The target is dCMP deaminase from Acetobacteraceae.

Target sequence: MHIADWSKHRTTKVGCVVVDDDRRIRVTGYNGFPRGVTDLPERLADRPTKLLLSVHAEANAVATAARSGVSLAGCTAYITHPPCAACAAVLVQAGIQRVVFQGQLRADWVDSEAAGRLIMDEAGVAWQRGAATET

Starting nanobody, numbered sequentially rather than by an antibody scheme: QLQLVESGGGLVQAGGSMRLSCAASGTSLSNYAGWHRQAPGKQRELVAKIFNDHTKYDDSVKGRFTISRDNTKNTVYLQMNSLKVEDTAVYYCAARAAGYGGTEYWGQGTQVTVSS

Backbone model:
């Protein structure tokens, strides 16, 4: 399993891929409604409802790992956008050592993303935009 | 700027033990550190790494080597037991900065030579 293969798993729906030291995928997560919550068209079309019912890809991935009994300690998380404060906290608590995100830092969401970076900095977690070099 | 200095290398007989130390100066070590080695004619390879309480070892050293950290001394250790001739290499300490960029810093290396 190689770094180049991470991009093959990133789709419109897959927003988080967590890999271990051997470059193997431990878990994936996507933005969307939790398991069992129906994707009714009217819910998806109404943005306030969609946001209230959705789980972020990072939280989805961590929760999936917890449900499956898979440890994420020491792993790297590849995510599609800079993590918000809540998602950064969840990744930290899961033991993630490095976060790599592809999207731009969002100027209009500055406070939450800035708090997310503060959380990662104090927790000793490295973060960067773009492809990461495996160590 | 973070600087890493390895020590503790030298000559040791096969079956012996040796402890390497990696001291950081300039700033605190991040939660991540590792030991790598490069034998003559080979690529540098990961030997052991530590992030918080999570450790990982190359299969060739598992059970014989132990990585540990003392945050009060800003130092990372590699305890090497039951050394084999094939463990002969230059050993490098690496640390990763927390936060933006995750810059990786390397020591100068210390030679470990295991004689039969």
């Amino acid at each position: 399993m190689h770094i180049a293969d991470w991009s093959k798993h990133r789709t419109t729906k897959v927003g988080c891929v967590v890999v271990d030291d051997d470059r193997r995928i431990r878990v994936t997560g996507y933005n969307g409604f939790p398991r069992g919550v129906t994707d009714l068209p009217e819910r998806l079309a109404d943005r306030p409802t969609k946001l209230l019912l959705s789980v972020h890809a990072e939280a989805n991935a961590v929760a999936t790992a917890a449900r499956s009994g898979v440890s994420l300690a020491g792993c790297t998380a590849y995510i599609t956008h800079p993590p918000c404060a809540a998602c950064a906290a969840v990744l930290v608590q899961a033991g993630i050592q490095r976060v790599v995100f592809q999207g731009q830092l969002r100027a209009d969401w500055v406070d939450s993303e800035a708090a997310g970076r503060l959380i990662m900095d104090e927790a000793g977690v490295a973060w960067q935009r773009g492809a990461a070099t495996e160590t | 700027q973070l600087q890493l200095v390895e020590s503790g290398g030298g000559l040791v007989q096969a079956g012996g033990s040796m402890r390497l130390s990696c001291a950081a100066s300039g700033t605190s070590l991040s939660n991540y550190a590792g030991w790598h080695r490069q034998a003559p004619g080979k690529q540098r390879e990961l030997v052991a790494k530590i992030f918080n309480d999570h450790t990982k070892y190359d299969d060739s050293v598992k059970g014989r080597f132990t990585i540990s950290r003392d945050n009060t001394k800003n130092t990372v250790y590699l305890q090497m037991n039951s050394l084999k001739v094939e463990d002969t290499a230059v050993y490098y300490c690496a640390a990763r900065a927390a936060g933006y960029g995750g810059t990786e810093y390397w020591g100068q290396g210390t030679q470990v030579t295991v004689s039969s």

All structures and binding outcomes here are computed predictions, and none comes from an experiment.

The first variant, G99Y in the nanobody's CDR3 loop, comes out behind the starting sequence in the prediction. Gly99 only grazes the target's Asp121, and with tyrosine there the nanobody has no reliably predicted position on the target. Glycine may be useful because it takes up so little room. The start remains the parent sequence, the best design so far and the basis for the next mutation.

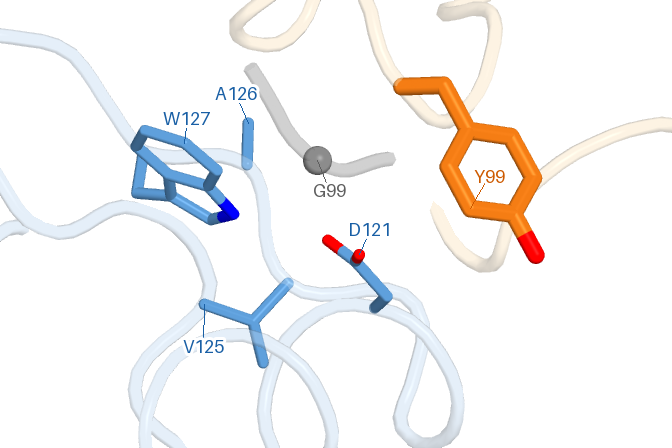
G99Y overlaid on the parent's pose, with the old side chain in gray, the new one in orange, and target residues Asp121, Val125, Ala126 and Trp127 in blue. Throughout, dashed lines are the polar contacts of just the one model drawn; some don't hold up in repeat predictions, and the text doesn't count them.

R96E, also in CDR3, falls behind the parent sequence. Arg96 hydrogen-bonds to the target's Gln97 and rests against its Ala126, while the glutamate variant yields no convincing complex. Glutamate is shorter, oppositely charged and unable to donate hydrogen bonds from its side chain, and any of these differences could matter.

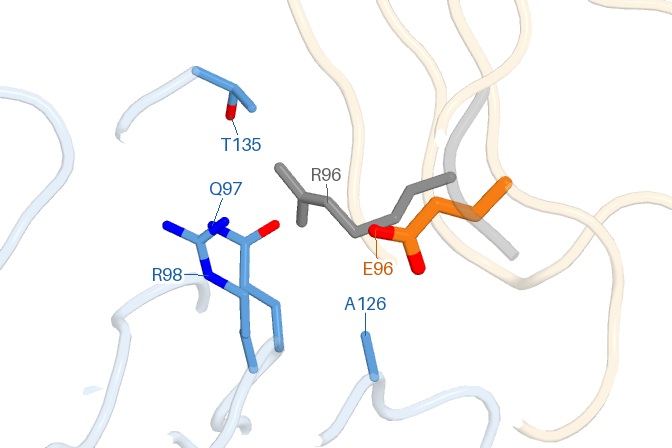
R96E overlaid on the parent's pose, with target residues Gln97, Arg98, Ala126 and Thr135.

With A98P in CDR3, the design comes out ahead. Ala98 has no consistent contact with the target, whereas proline lies against the target's Gly124, and the nanobody's Tyr100 gains a contact with target Gln128. Proline's ring adds nonpolar surface and restricts the backbone, which may help seat the loop. A98P joins the parent sequence.

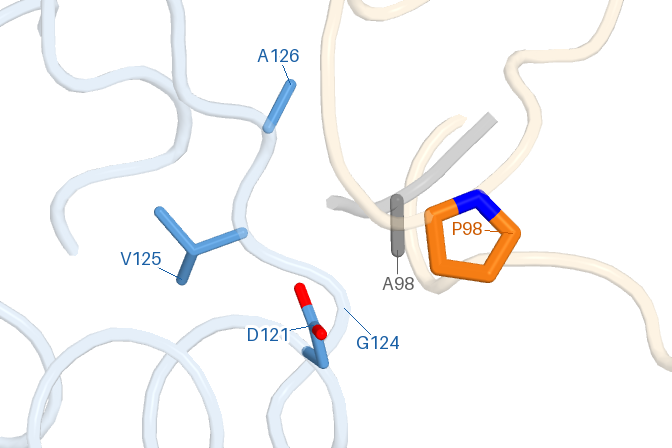
A98P with target residues Asp121, Gly124, Val125 and Ala126.

In CDR2, H54T lands behind this new parent. His54 sits against the target's Ala73 and Gly74 and hydrogen-bonds to the backbone of Ala73. With threonine, no dependable binding arrangement emerges. In this sequence context, the shorter side chain may be unable to replace histidine's hold on the target loop.

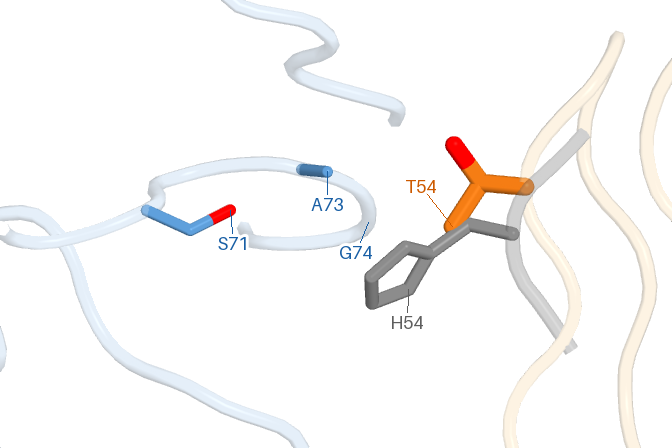
H54T with target residues Ser71, Ala73 and Gly74.

A33I, in CDR1, moves the design ahead in the prediction. Neither alanine nor isoleucine makes a lasting contact with the target, and the nanobody's Tyr100 loses its contact with target Gln128, so the contacts do not explain the gain. The larger hydrophobic side chain might improve packing within the nanobody. The parent sequence now carries A33I and A98P.

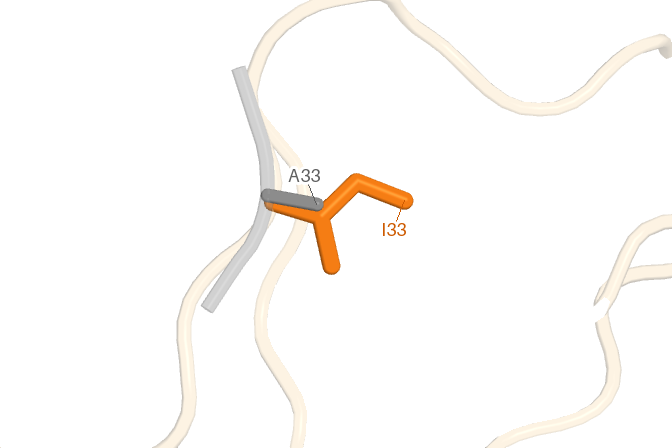
A33I, with no target residue near enough to be drawn.

The CDR3 mutation P98G comes out about level with the parent sequence. Proline's packing against target Gly124 gives way to glancing contacts with the target's Asp121, Gly124, Val125 and Ala126, and the nanobody's Phe51 also loses touch with Gly124. In this background, the proline ring appears dispensable. With nothing gained, Pro98 stays.

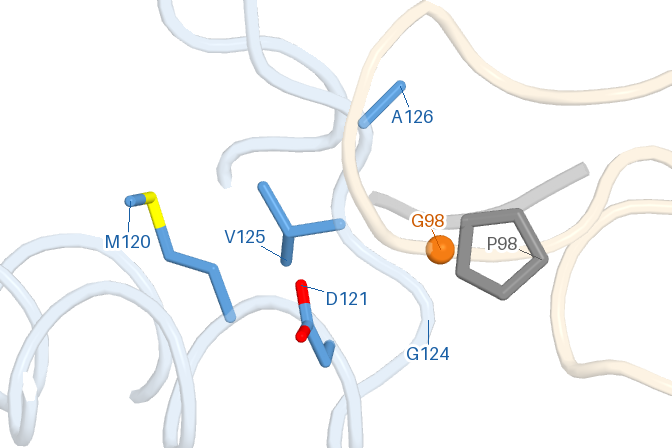
P98G with target residues Met120, Asp121, Gly124, Val125 and Ala126.

Y32D in CDR1 puts the design far behind. Tyr32 leans on the target's Gln97, and the aspartate variant cannot be placed on the target with confidence. An aromatic ring offers a broad face for a glutamine to lie against. Aspartate probably removes that support while adding a charge that is costly to shield from water.

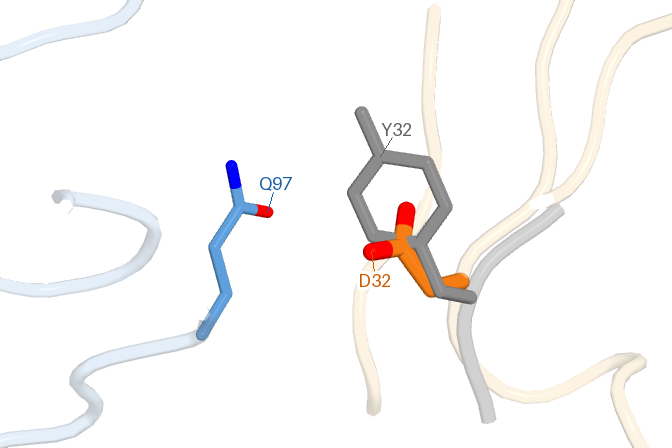
Y32D with target residue Gln97.

Back in CDR3, R96M comes out behind the parent sequence. Arg96 here hydrogen-bonds to the side chain and backbone of target Gln97 and packs against that residue and Ala126, though it lies near the like charge of target Arg98. Methionine packs against Gln97, Arg98 and Ala126 but forms no hydrogen bonds to them.

Elsewhere, the nanobody's Leu46 meets target Asp21 and its Lys49 gains hydrogen bonds to target Gly74 and Gln97, while its His54 leaves Gly74. The new contacts and the relief from charge repulsion apparently do not make up for arginine's hydrogen bonding.

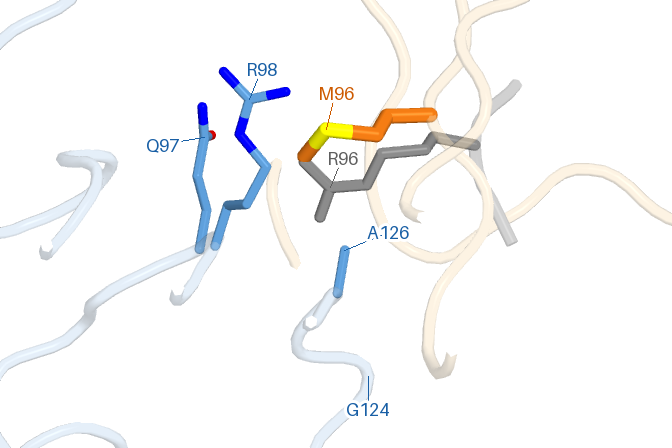
R96M with target residues Gln97, Arg98, Gly124 and Ala126.

Y100S, in CDR3, roughly ties with the parent sequence. Tyr100 packs against the target's Trp127, whereas Ser100 uses its backbone to hydrogen-bond to target Asp121. The nanobody's Gly101 also bonds to Asp121, and its Arg96 to the backbone of target Gly124. In exchange, the nanobody's Phe51 and Pro98 come away from Gly124, and its Gly99 loses a backbone bond to target Val125. The loop seems to trade one set of contacts for another of similar worth, and Tyr100 is kept.

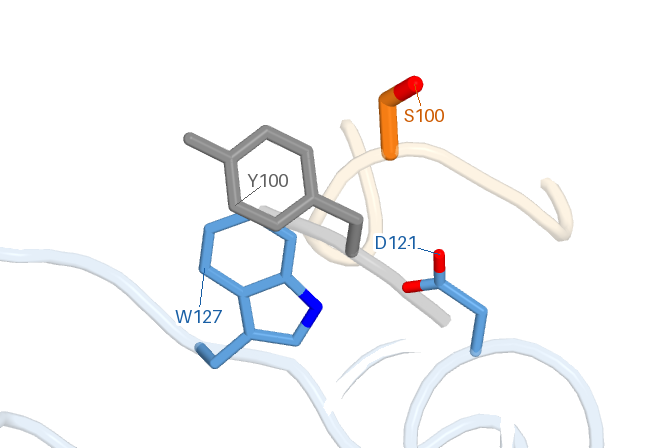
Y100S with target residues Asp121 and Trp127, with the parent overlaid on the variant's pose.

G99Y, now made alongside A33I and A98P, comes out behind again. In this parent, Gly99 forms backbone-to-backbone hydrogen bonds with the target's Val125 and Trp127, much as neighboring strands pair. Tyr99 loses them and merely brushes target Asp121. The nanobody's Phe51 and Pro98 lose their packing on target Gly124, although its Arg96 and Gly101 gain hydrogen bonds to Gly124 and Asp121, respectively. A bulky side chain likely keeps the backbones from lying close together.

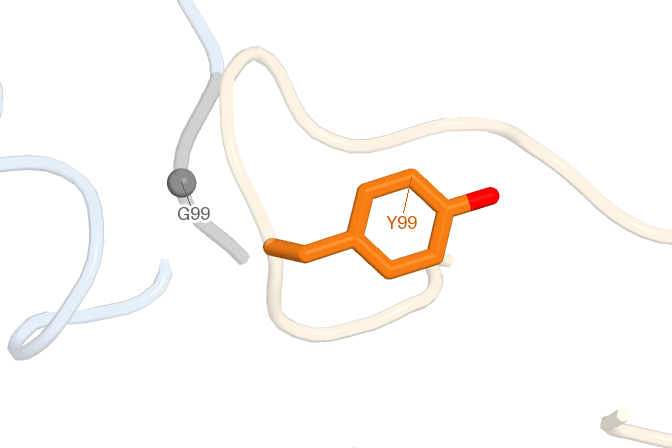
G99Y with the parent overlaid on the variant's pose and no target residue near enough to be drawn.

At the same position, G99F ends up far behind the parent sequence. Glycine's backbone pairing with target Val125 and Trp127 gives way to a complex too uncertain to interpret. Phenylalanine lacks tyrosine's hydroxyl, so the trouble they share is more plausibly their bulk, or the loss of glycine's backbone freedom.

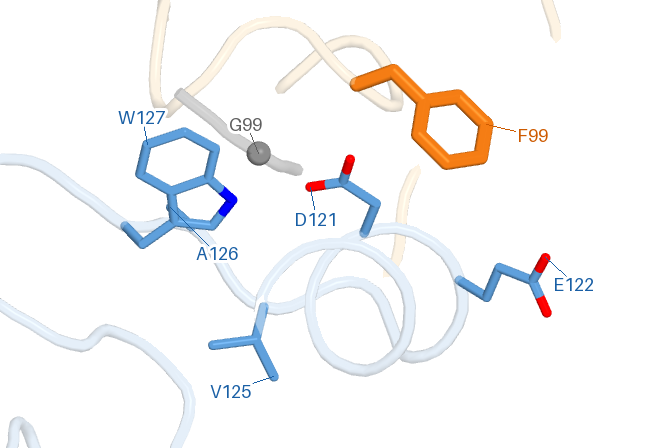
G99F overlaid on the parent's pose, with target residues Asp121, Glu122, Val125, Ala126 and Trp127.

The prediction places R96H far behind the parent sequence. Where Arg96 reaches the target's Gln97 and Ala126, the histidine variant finds no clear way to dock. Histidine can form hydrogen bonds, but its short, rigid side chain probably cannot deliver them where arginine does.

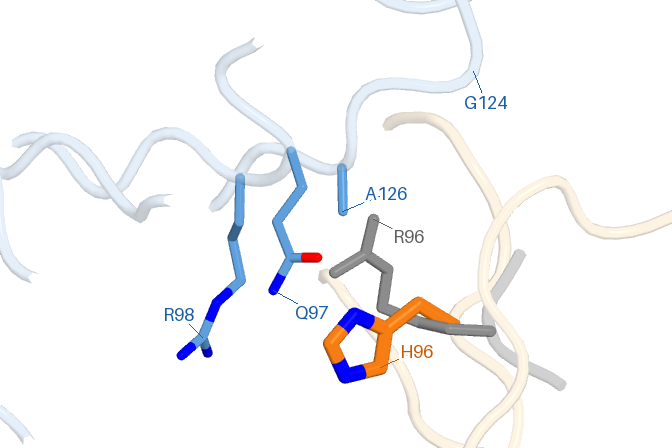
R96H with target residues Gln97, Arg98, Gly124 and Ala126.

R96L comes out behind as well. Leucine touches the target's Arg98 and Ala126 but gives up arginine's hydrogen bonds to target Gln97. As with methionine, the nanobody's Leu46 reaches target Asp21, its Lys49 bonds to target Gly74 and Gln97, and its His54 leaves Gly74. The salt bridge from nanobody Lys56 to target Asp22 also breaks. Nonpolar packing alone looks like a poor substitute for a long hydrogen-bond donor.

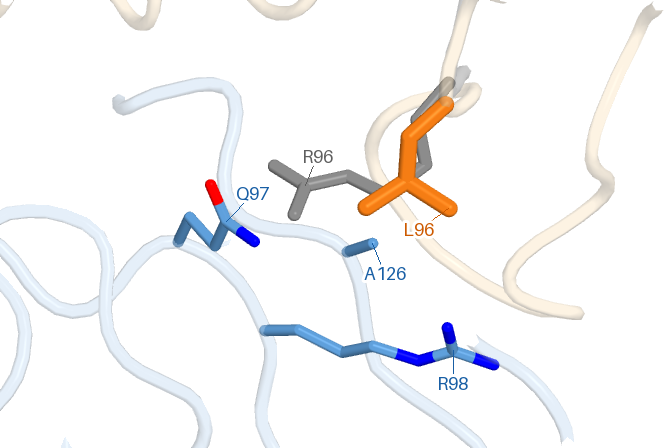
R96L with target residues Gln97, Arg98 and Ala126, with the parent overlaid on the variant's pose.

With G99L, the design drops far behind the parent sequence. No trustworthy arrangement replaces the one in which Gly99 pairs with target Val125 and Trp127. An aliphatic side chain thus fares poorly here, as the aromatic ones do, which again suggests a need for glycine's small size or flexibility.

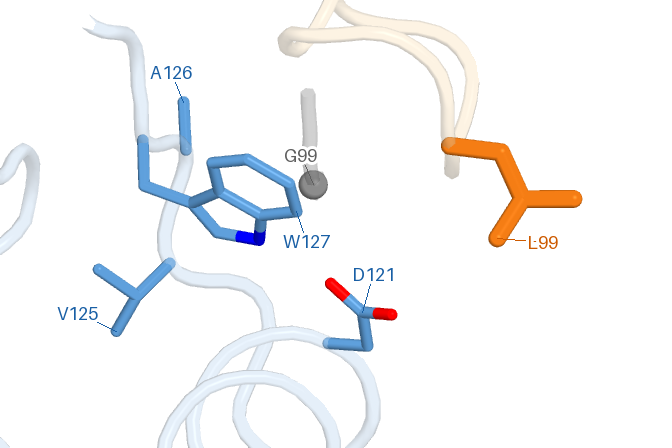
G99L overlaid on the parent's pose, with target residues Asp121, Val125, Ala126 and Trp127.

H54T, this time in a parent that carries A33I, comes out far ahead in the prediction. His54 here packs against target Ala73 and Gly74 without its earlier hydrogen bond, and threonine keeps only the Ala73 contact. The nanobody's Lys49 and framework residue Leu46 now press against target Asp21, while its Lys56 gives up both its contact with Asp21 and its salt bridge to target Asp22. The nanobody's Asn31 shifts its hydrogen bond from the backbone of target Ala123 to that of Gly124.

The smaller side chain may let the nanobody settle differently on the target. Only A33I separates this variant from the earlier H54T variant, so threonine's predicted benefit depends on position 33, though the contacts do not show how. H54T is carried into the parent sequence.

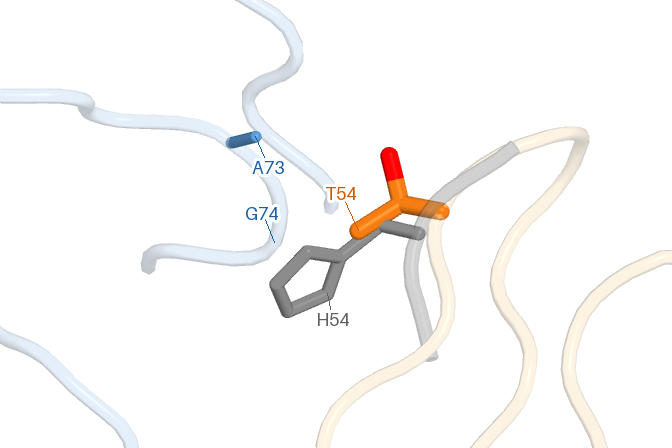
H54T with target residues Ala73 and Gly74.

A97W, in CDR3, falls far behind the updated parent. The nanobody's Ala97 only skims target Ala126, and with tryptophan the modelled complex becomes unreliable. A light contact need not mean spare room, and so large a ring may distort the loop or crowd its neighbors.

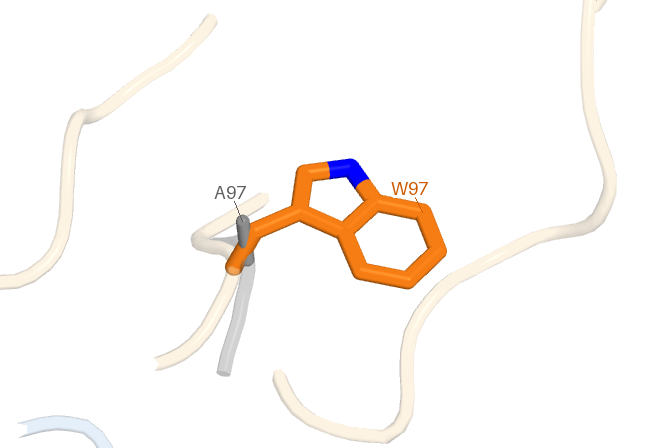
A97W overlaid on the parent's pose, with no target residue near enough to be drawn.

Further along CDR3, G101Y leaves the design far behind the parent sequence. Gly101 hydrogen-bonds through its backbone to the backbone of target Trp127, while the tyrosine variant has no well-defined placement. As at position 99, glycine probably permits the close approach or loop shape that this pairing requires.

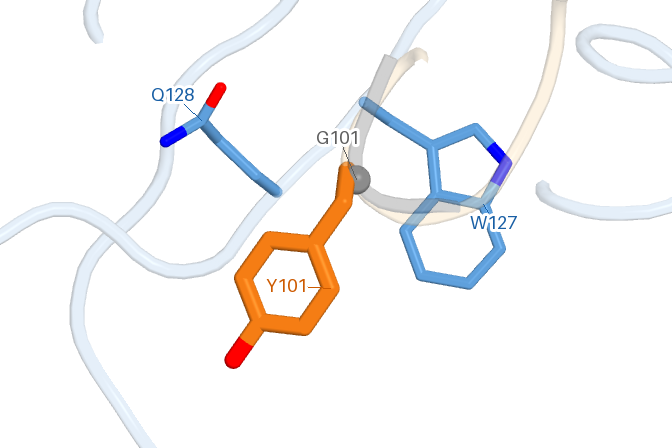
G101Y with target residues Trp127 and Gln128.

In CDR2, T54Y comes out behind the parent sequence. Thr54 touches only target Ala73, whereas tyrosine also covers target Gly74 and hydrogen-bonds to target Asp21. The nanobody's Lys56 regains its salt bridge to target Asp22, its Arg96 packs against target Gln97, and its Asn31 switches back from target Gly124 to Ala123. However, its Leu46 and Lys49 no longer pack against Asp21. This resembles the arrangement with histidine, suggesting that in this background a ring at position 54 holds the nanobody in a less favorable position despite the added contacts. Thr54 stays.

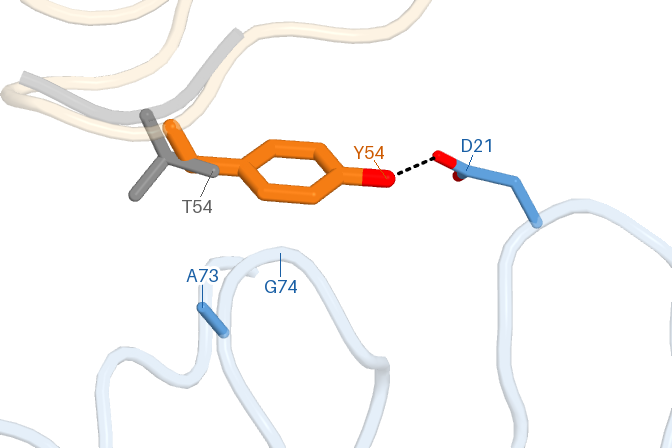
T54Y with target residues Asp21, Ala73 and Gly74.

The best design overall combines A33I, H54T and A98P. It comes out far ahead of the start in the prediction, and its interface is modelled with moderate confidence.

Final sequence: QLQLVESGGGLVQAGGSMRLSCAASGTSLSNYIGWHRQAPGKQRELVAKIFNDTTKYDDSVKGRFTISRDNTKNTVYLQMNSLKVEDTAVYYCAARAPGYGGTEYWGQGTQVTVSS

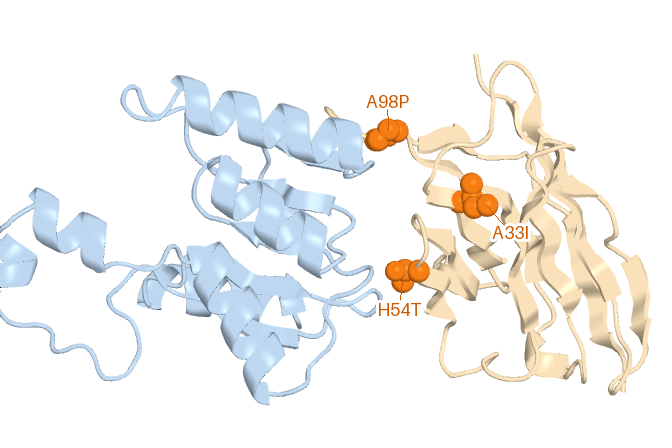
The whole final complex, with the target in pale blue, the nanobody in pale orange, and the side chains changed by A33I, H54T and A98P as orange spheres.

Against this target, the predictions favor a CDR3 that lays its backbone along the target's Val125 to Trp127. That calls for glycine at nanobody positions 99 and 101 and a small residue at 97, while 98 and 100 tolerate the smaller replacements tried. At position 96, arginine is favored over every alternative tried, probably because it can reach and hydrogen-bond to target Gln97. The nanobody's aromatic Tyr32 and Phe51 pack against that same glutamine, and its Asn31 and Asn52 offer hydrogen bonds to the target backbone at Gly124 and Ala123.

Around target Asp21, the favored arrangement has a salt bridge from nanobody Lys49 and packing from Leu46. A compact threonine at position 54 is preferred against target Ala73, provided isoleucine occupies position 33. The predictions argue against bulky side chains at nanobody positions 97, 99 and 101, aspartate at 32, and shorter, acidic or purely nonpolar replacements for Arg96.